# A nanobody on the surface of a winged helix domain

The surface covered by this nanobody belonged to a winged helix DNA-binding domain-containing protein from Actinomycetes. It comprised a largely nonpolar patch between two helices, an acidic loop, and a neighboring pair of strands with the loop that joins them.

Target sequence: MSLGAAMGRLDDVVHSPVRFTIMAALSTVDDATYQVLKQELGISYALLSKHAAILEDHGYLKAHKSFLVKKPQTVFTLTPRGRKAFTRHVQALDEIRRGL

Starting nanobody (VHH): QVQLQESGGGLVQAGGSLRLSCTTSGFISSLYTISWFRQAPGEEREFVGAILLAEDDTDYADSVKGRFTISRDNAKNTFYLQMNSLKTEDTAVYYCAARRGFASTDPKKYDYWGQGTQVTVSS

Predicted starting complex, target first:
Amino acid sequence: MSLGAAMGRLDDVVHSPVRFTIMAALSTVDDATYQVLKQELGISYALLSKHAAILEDHGYLKAHKSFLVKKPQTVFTLTPRGRKAFTRHVQALDEIRRGL
Amino acid sequence: QVQLQESGGGLVQAGGSLRLSCTTSGFISSLYTISWFRQAPGEEREFVGAILLAEDDTDYADSVKGRFTISRDNAKNTFYLQMNSLKTEDTAVYYCAARRGFASTDPKKYDYWGQGTQVTVSS
């Protein structure tokens, strides 16, 4: 695959330090809370909220409520579309790196 | 793949204390949750408490709140369940379990399980 073809497969929604890292973290688990993601990324709630909303609007991320003993938590999961978009994007990055 | 091993179970008198250990090996992400469950004979597994690895935050079932404490030794990849003011109804096999995600009270949501350790509280 040429570098130009690999570059053309990069997804602008995924290609953000914050959004890439949100999706990478969620790709390793079934779900994660808002609070855990904020802490692990070391970012503000405002910044996490902004980027999670972009991912939700593109259909890559879904939020829902989950409960641990009387404590409601907002929980994020990658959608099947989001998992595929992330995998495709990582593959494109790998092809660019190997082409060097 | 995570492997879990409980230890520290035994016989103790009501009102006494016991500390269980859960030693982990293999990869454990900070996004995982470690939880304790228990199962008395003829009963389903019951949630006892959980520790969220990213924050070291804990939560407990109402039946044990104030008596049981979960803690972590980061250097040894070991989790503890400190059980105080034990009652005969605390008699059960105790399990530690790991979920790839947020904590749940549903044992079916947990991916990795230890073999269990017996705790018997005599009157």

Residues are numbered sequentially along each chain, not by an antibody scheme. All structures and changes in binding were computed, and none was measured.

At the start, the binder's CDR1 lay over target A25, V29, V36 and E40, while CDR2 reached target Q35, V36, Q39, L68 and K71. CDR3 ran from the target's acidic D30 and D31 across to L68 and the strands. Each variant was compared with the parent sequence, the best design up to that point, and its mutations were carried forward only if it improved on that parent.

## The helices and the adjoining loop

The first mutation, L31F in CDR1, left the binder with better predicted binding. Leucine had rested against target A25, V29 and V36. Phenylalanine kept these partners and added A32, L37 and E40, although framework F47 lost touch with target V69. The larger ring probably filled the nonpolar patch more completely, and F31 entered the parent sequence.

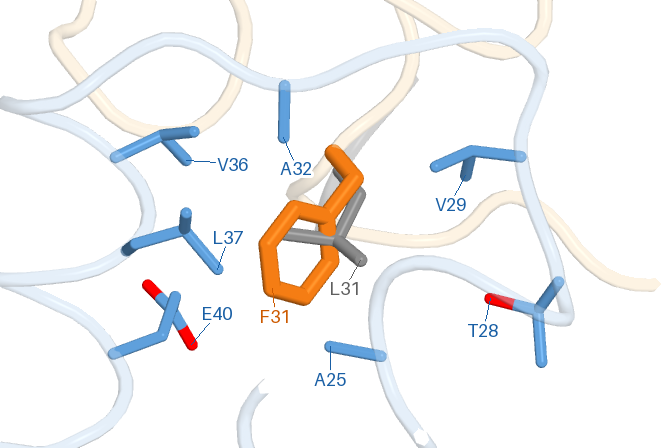
L31F among target A25, V29, A32, V36, L37 and E40, with the old side chain in gray, the new one in orange and target residues in blue. In every panel, a dashed line is a polar contact in that particular model; the discussion ignores those that don't recur across predictions.

In a word, the prediction for E55S in CDR2 together with D111H in CDR3 was better. D111 had placed a negative charge near target D30, and histidine replaced that repulsion with a hydrogen bond. Binder R99, already paired with target D31, gained a salt bridge to D30. Meanwhile, serine gave up most of E55's contact with target Q35, and binder Y32 eased away from target V29. Relief of the repulsion is a plausible cause, but neither mutation was tested alone. Both were kept.

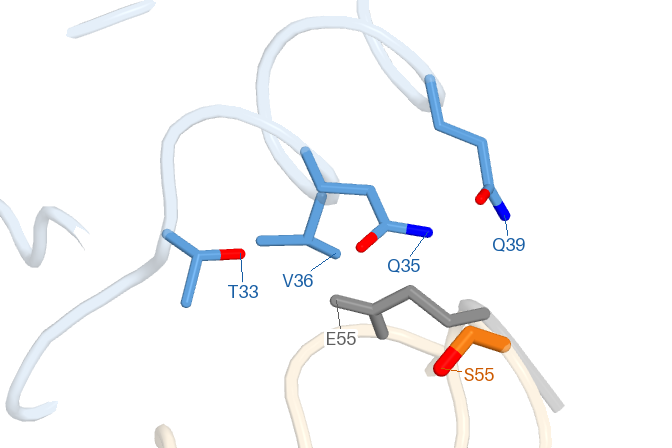
E55S beside target T33, Q35, V36 and Q39.

## The nonpolar surfaces around target L68 and V36

When T105Y was introduced into CDR3, predicted binding was essentially unchanged. Threonine had only grazed target L68, whereas tyrosine settled against it. The added contact brought no evident benefit, and T105 stayed.

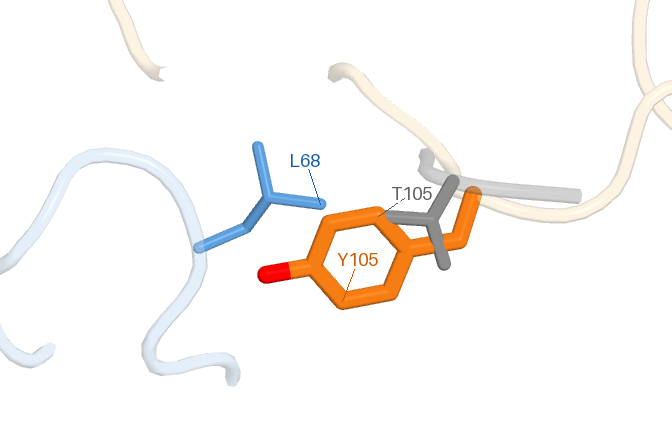
T105Y next to target L68.

With the reversion F31L, the modelled binder appeared to hold the target less tightly. Leucine retained only target V29 and E40 from the patch that the ring had covered. Binder Y32 regained contact with target V29, apparently too little to compensate.

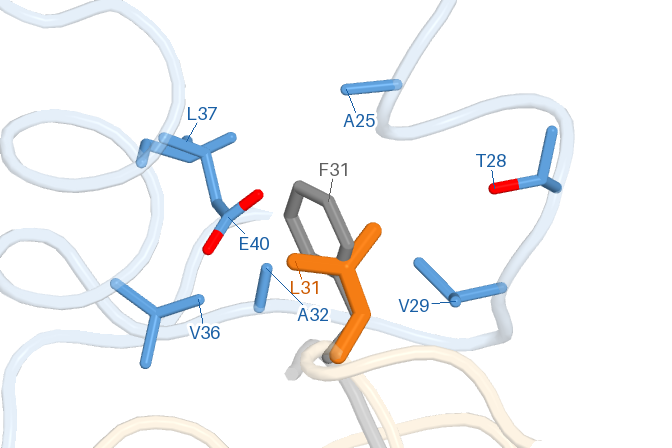
F31L among target A25, V29, A32, V36, L37 and E40.

In the computed complex, the CDR3 variant S104Y bound far less favorably than the parent sequence. Serine had scarcely reached target L68, while tyrosine lay against it and formed a hydrogen bond to the backbone of target V69. These apparent gains do not explain the large loss.

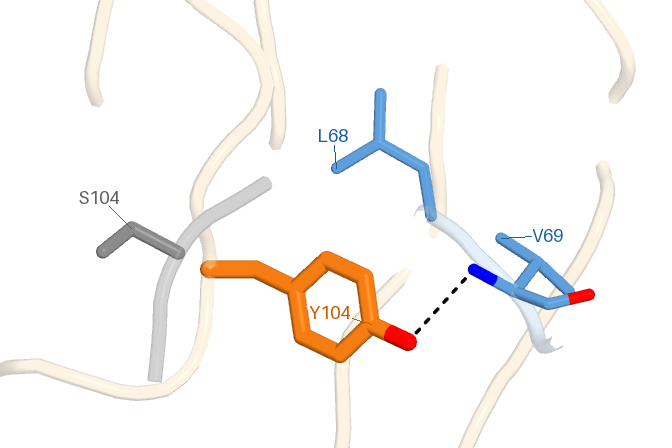
S104Y beside target L68 and V69.

With F31Q in place, the binder was predicted to fall far short of the parent sequence. Glutamine still met target V29, V36 and E40 but lost A25, A32 and L37, and binder A54 came away from target V36. A flexible, polar amide was probably a poor substitute for a ring among these aliphatic side chains, which offer no hydrogen bonds to replace those it makes with water.

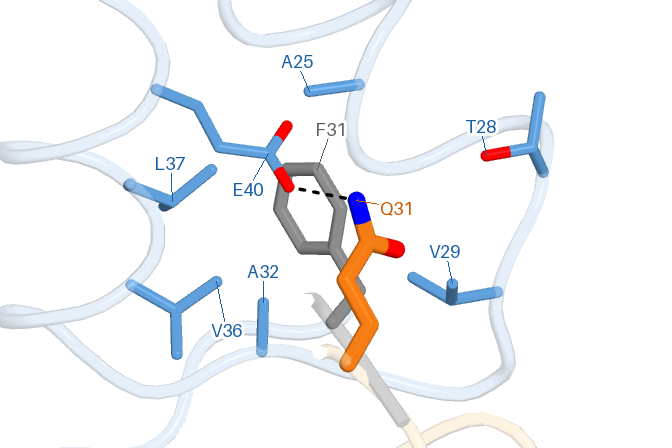
F31Q among target A25, V29, A32, V36, L37 and E40.

As for D59K in CDR2, the binder ended up with weaker predicted binding. In the parent sequence, aspartate lay against target V69, and lysine reached both L68 and V69. The wider contact does not account for the decline, though the reversal of charge may have contributed.

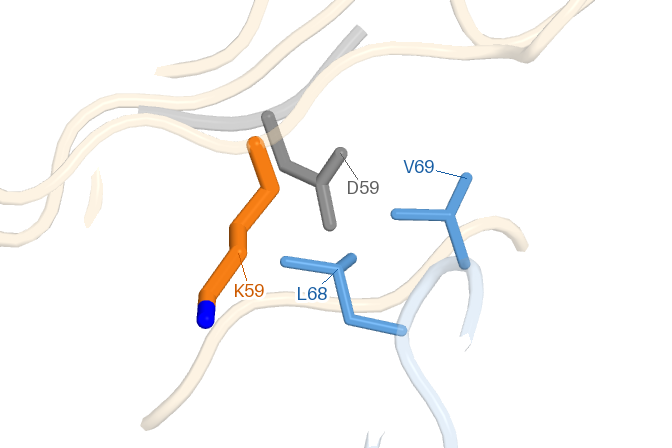
D59K beside target L68 and V69.

## The acidic loop and the edges of the site

For R100L in CDR3, the computed verdict was worse. Leucine preserved both the contact with target V29 and the main-chain hydrogen bond to target D30, so the contacts alone gave no reason. Arginine's positive charge may have been useful near the acidic loop even without a salt bridge.

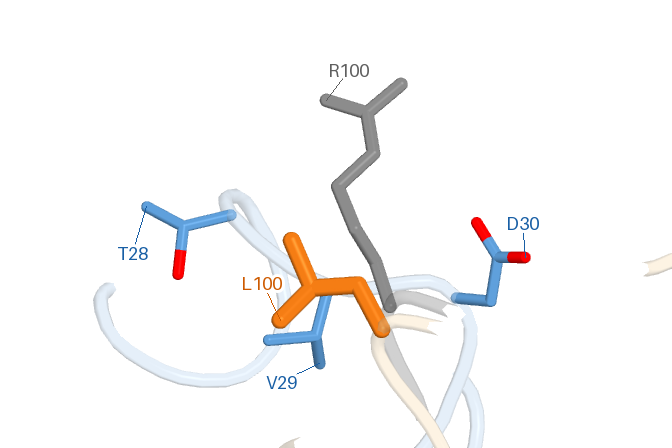
R100L beside target T28, V29 and D30.

When Y32N in CDR1 and D57K in CDR2 were introduced together, predicted binding weakened. The faint contact of Y32 with target V29 disappeared, and neither residue at binder position 57 engaged the target steadily. Binder A54 also lost its contact with target V36. The effect may have been indirect, through loop shape, and cannot be assigned to either mutation.

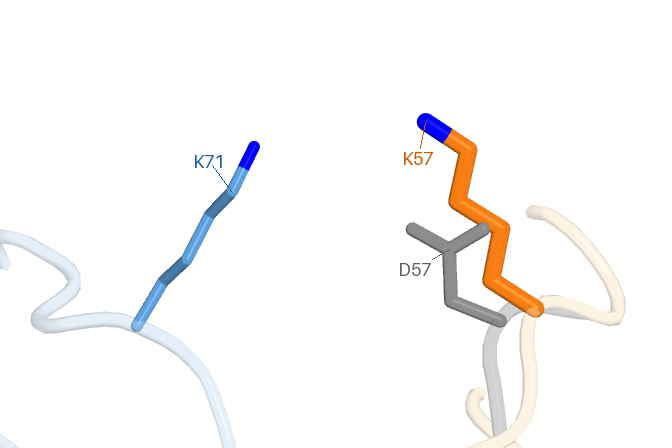
D57K shown with target K71.

With F31L in CDR1 and R99E in CDR3, the binder was predicted to bind far less tightly. It could not be placed reliably on the target, so its contacts were unknown. The mutations removed both the ring that had covered the helical patch and the arginine that had paired with target D30 and D31. Glutamate would be expected to repel those aspartates, but its own share of the loss was uncertain.

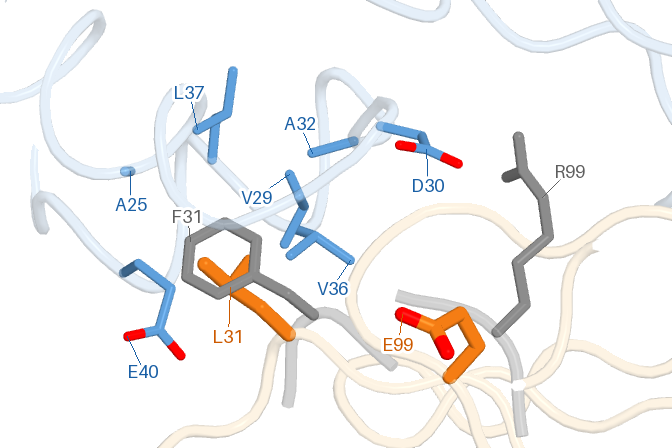
F31L and R99E shown with target A25, V29, D30, A32, V36, L37 and E40.

In the modelled complex, the R99F variant bound far less favorably than the parent sequence. Phenylalanine lay against target D30 and D31, but the salt bridges from this position were gone. Binder R100 formed one with target D30, which did not rescue the design. A nonpolar ring can screen carboxylates from water without balancing their charge, a likely cost here.

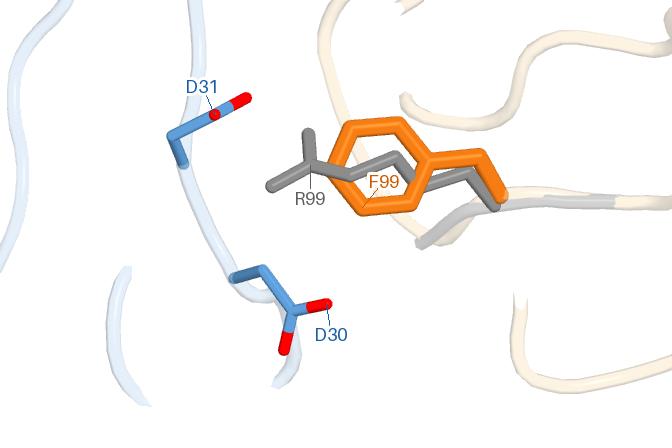
R99F beside target D30 and D31.

## The helical patch and its polar borders

With S30G in CDR1, the binder underperformed the parent sequence in the predictions. Serine had formed a hydrogen bond to target E40, whereas glycine only brushed target V36 and E40. Binder A54 and A103 also lost their respective contacts with target V36 and L68. Removing the hydroxyl and loosening the backbone may both have mattered.

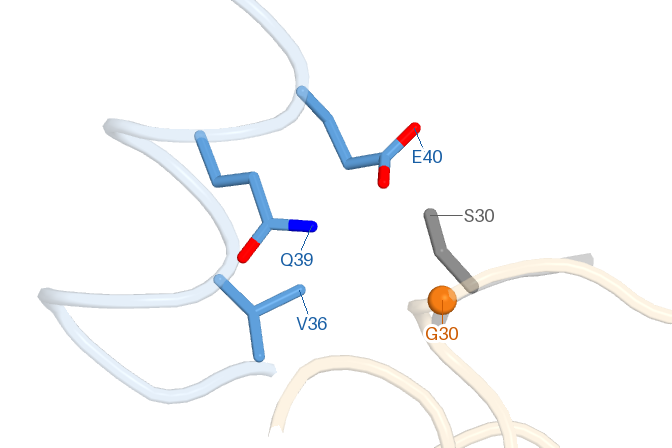
S30G near target V36, Q39 and E40.

As for H111R in CDR3, the binder was expected to bind about as well as before. Arginine made a salt bridge to target D30 in place of histidine's hydrogen bond, but binder R99 lost its own bridge to D30. One arginine seemed simply to take over from the other, and H111 was retained.

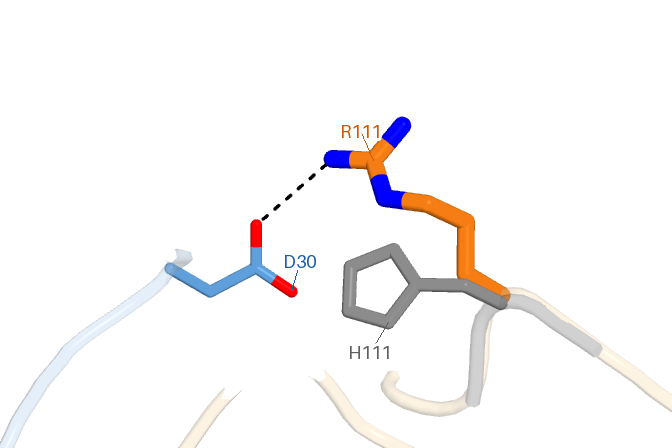
H111R next to target D30.

The prediction for F31Y in CDR1 with A103E in CDR3 was, in a word, worse. Tyrosine kept target V29, A32, V36 and E40 but lost A25 and L37. Glutamate, like alanine before it, rested on target L68. Each mutation brought a polar group to a nonpolar surface, and either could have been responsible.

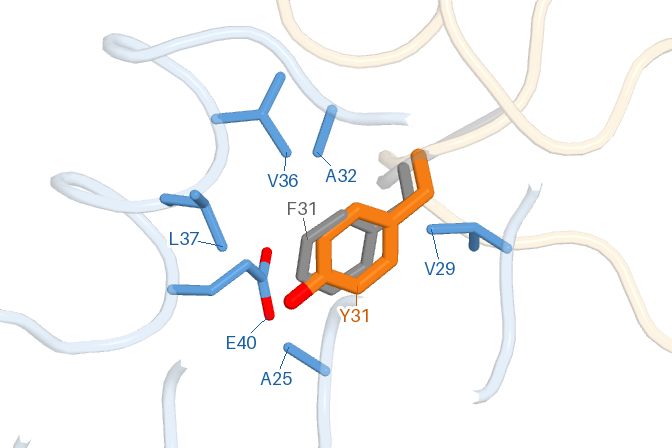
F31Y among target A25, V29, A32, V36, L37 and E40.

## CDR3 opposite target V29, D30 and D31

When R99A was introduced, computed binding weakened. Alanine, short and uncharged, made no lasting contact where arginine had bridged to target D30 and D31. Binder R100 also left target V29, while binder Y32 moved onto it. The missing charge pairs were the likeliest cause.

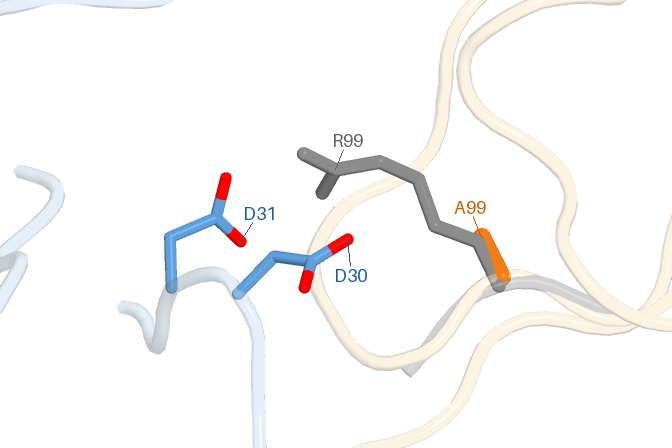
R99A opposite target D30 and D31.

With R99N, the modelled binder appeared to bind less tightly. Asparagine only skimmed target D30, and a new salt bridge from binder R100 to that residue did not make up the difference. Polarity alone seemed unable to replace arginine's reach and charge.

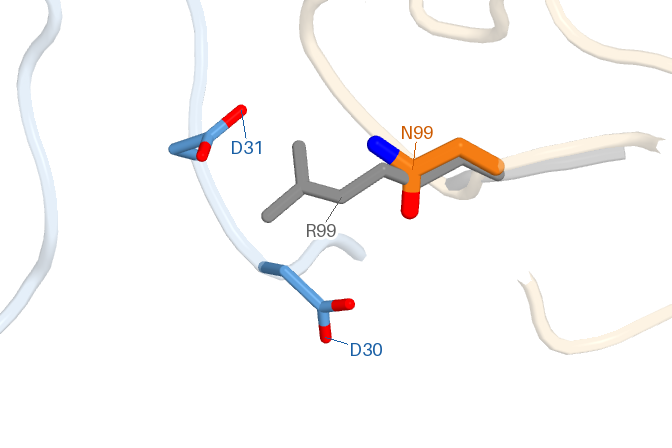
R99N opposite target D30 and D31.

In the predicted complex, the R99S variant bound far less favorably than the parent sequence. Serine lost the salt bridges and found no stable partner on the target, although framework F47 gained contact with target L68. Loss of the charge again fitted the result, but the contacts did not show why serine fared worse than alanine or asparagine.

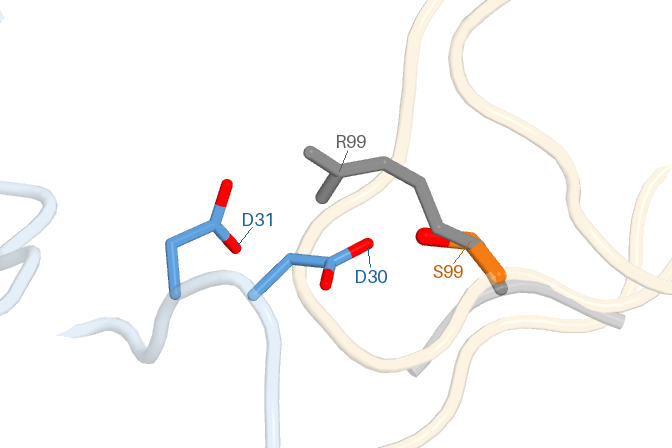
R99S opposite target D30 and D31.

With R100V in place, the binder fell below the parent sequence in predicted affinity. Like leucine, valine kept the contact with target V29 and the main-chain hydrogen bond to target D30, though here binder A54 slipped off target V36. The shared decline suggested that arginine supplied something more than packing, perhaps a longer-range attraction to the acidic loop.

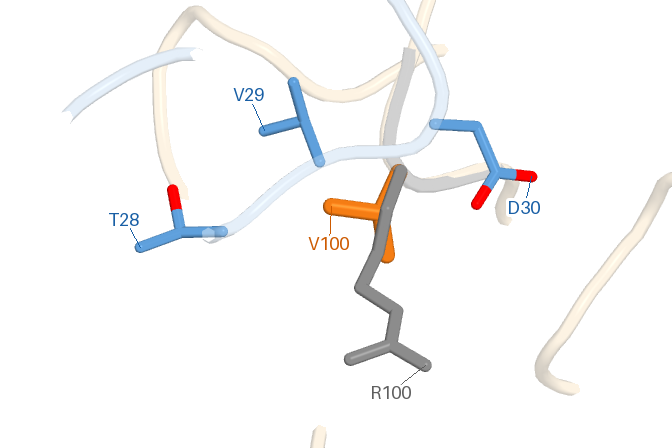
R100V beside target T28, V29 and D30.

As for S55Y in CDR2 combined with R100W in CDR3, predicted binding ended up far worse. S55 had lightly touched target Q35, and R100 had engaged target V29 and D30, but no dependable arrangement of the new complex emerged. The bulky rings may have crowded the interface, or the lost charge may have mattered. The two mutations could not be judged separately.

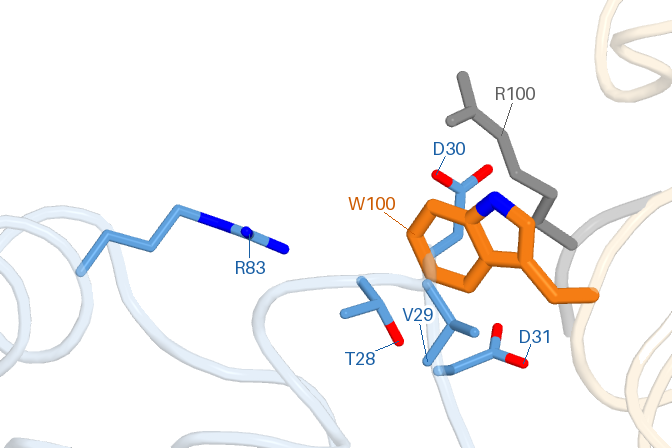
R100W, with the variant laid onto the parent's pose, near target T28, V29, D30, D31 and R83.

## The interface as a whole

The best design carried L31F, E55S and D111H. Its predicted binding was far better than that of the starting nanobody, and its interface was modelled with confidence.

Final sequence: QVQLQESGGGLVQAGGSLRLSCTTSGFISSFYTISWFRQAPGEEREFVGAILLASDDTDYADSVKGRFTISRDNAKNTFYLQMNSLKTEDTAVYYCAARRGFASTDPKKYHYWGQGTQVTVSS

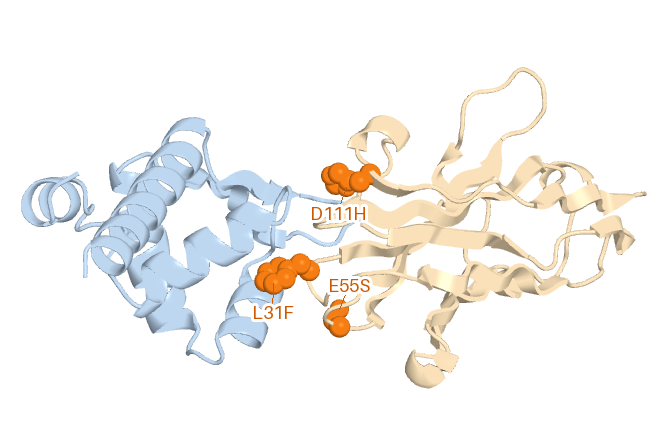
The whole final complex, with the target in pale blue, the binder in pale orange and the side chains changed by L31F, E55S and D111H as orange spheres.

The predictions favored a binder that matched the target's nonpolar patch and acidic loop side by side. At binder position 31 they preferred phenylalanine, spread between the helices, to leucine or glutamine, and next to it S30, hydrogen-bonded to target E40. At position 99 they called for arginine paired with target D30 and D31, and every replacement tried did worse. Arginine was also preferred at position 100, while histidine and arginine served about equally at 111. Binder A54 on target V36 and Q39, and F102 against the strands, contributed contacts but were never varied.

The same predictions argued against acidic residues facing the acidic loop, a smaller or polar side chain at binder position 31, glycine at 30 and lysine at 59. They gave no reward for extra bulk near target L68, where tyrosine was neutral at binder position 105 and strongly unfavorable at 104.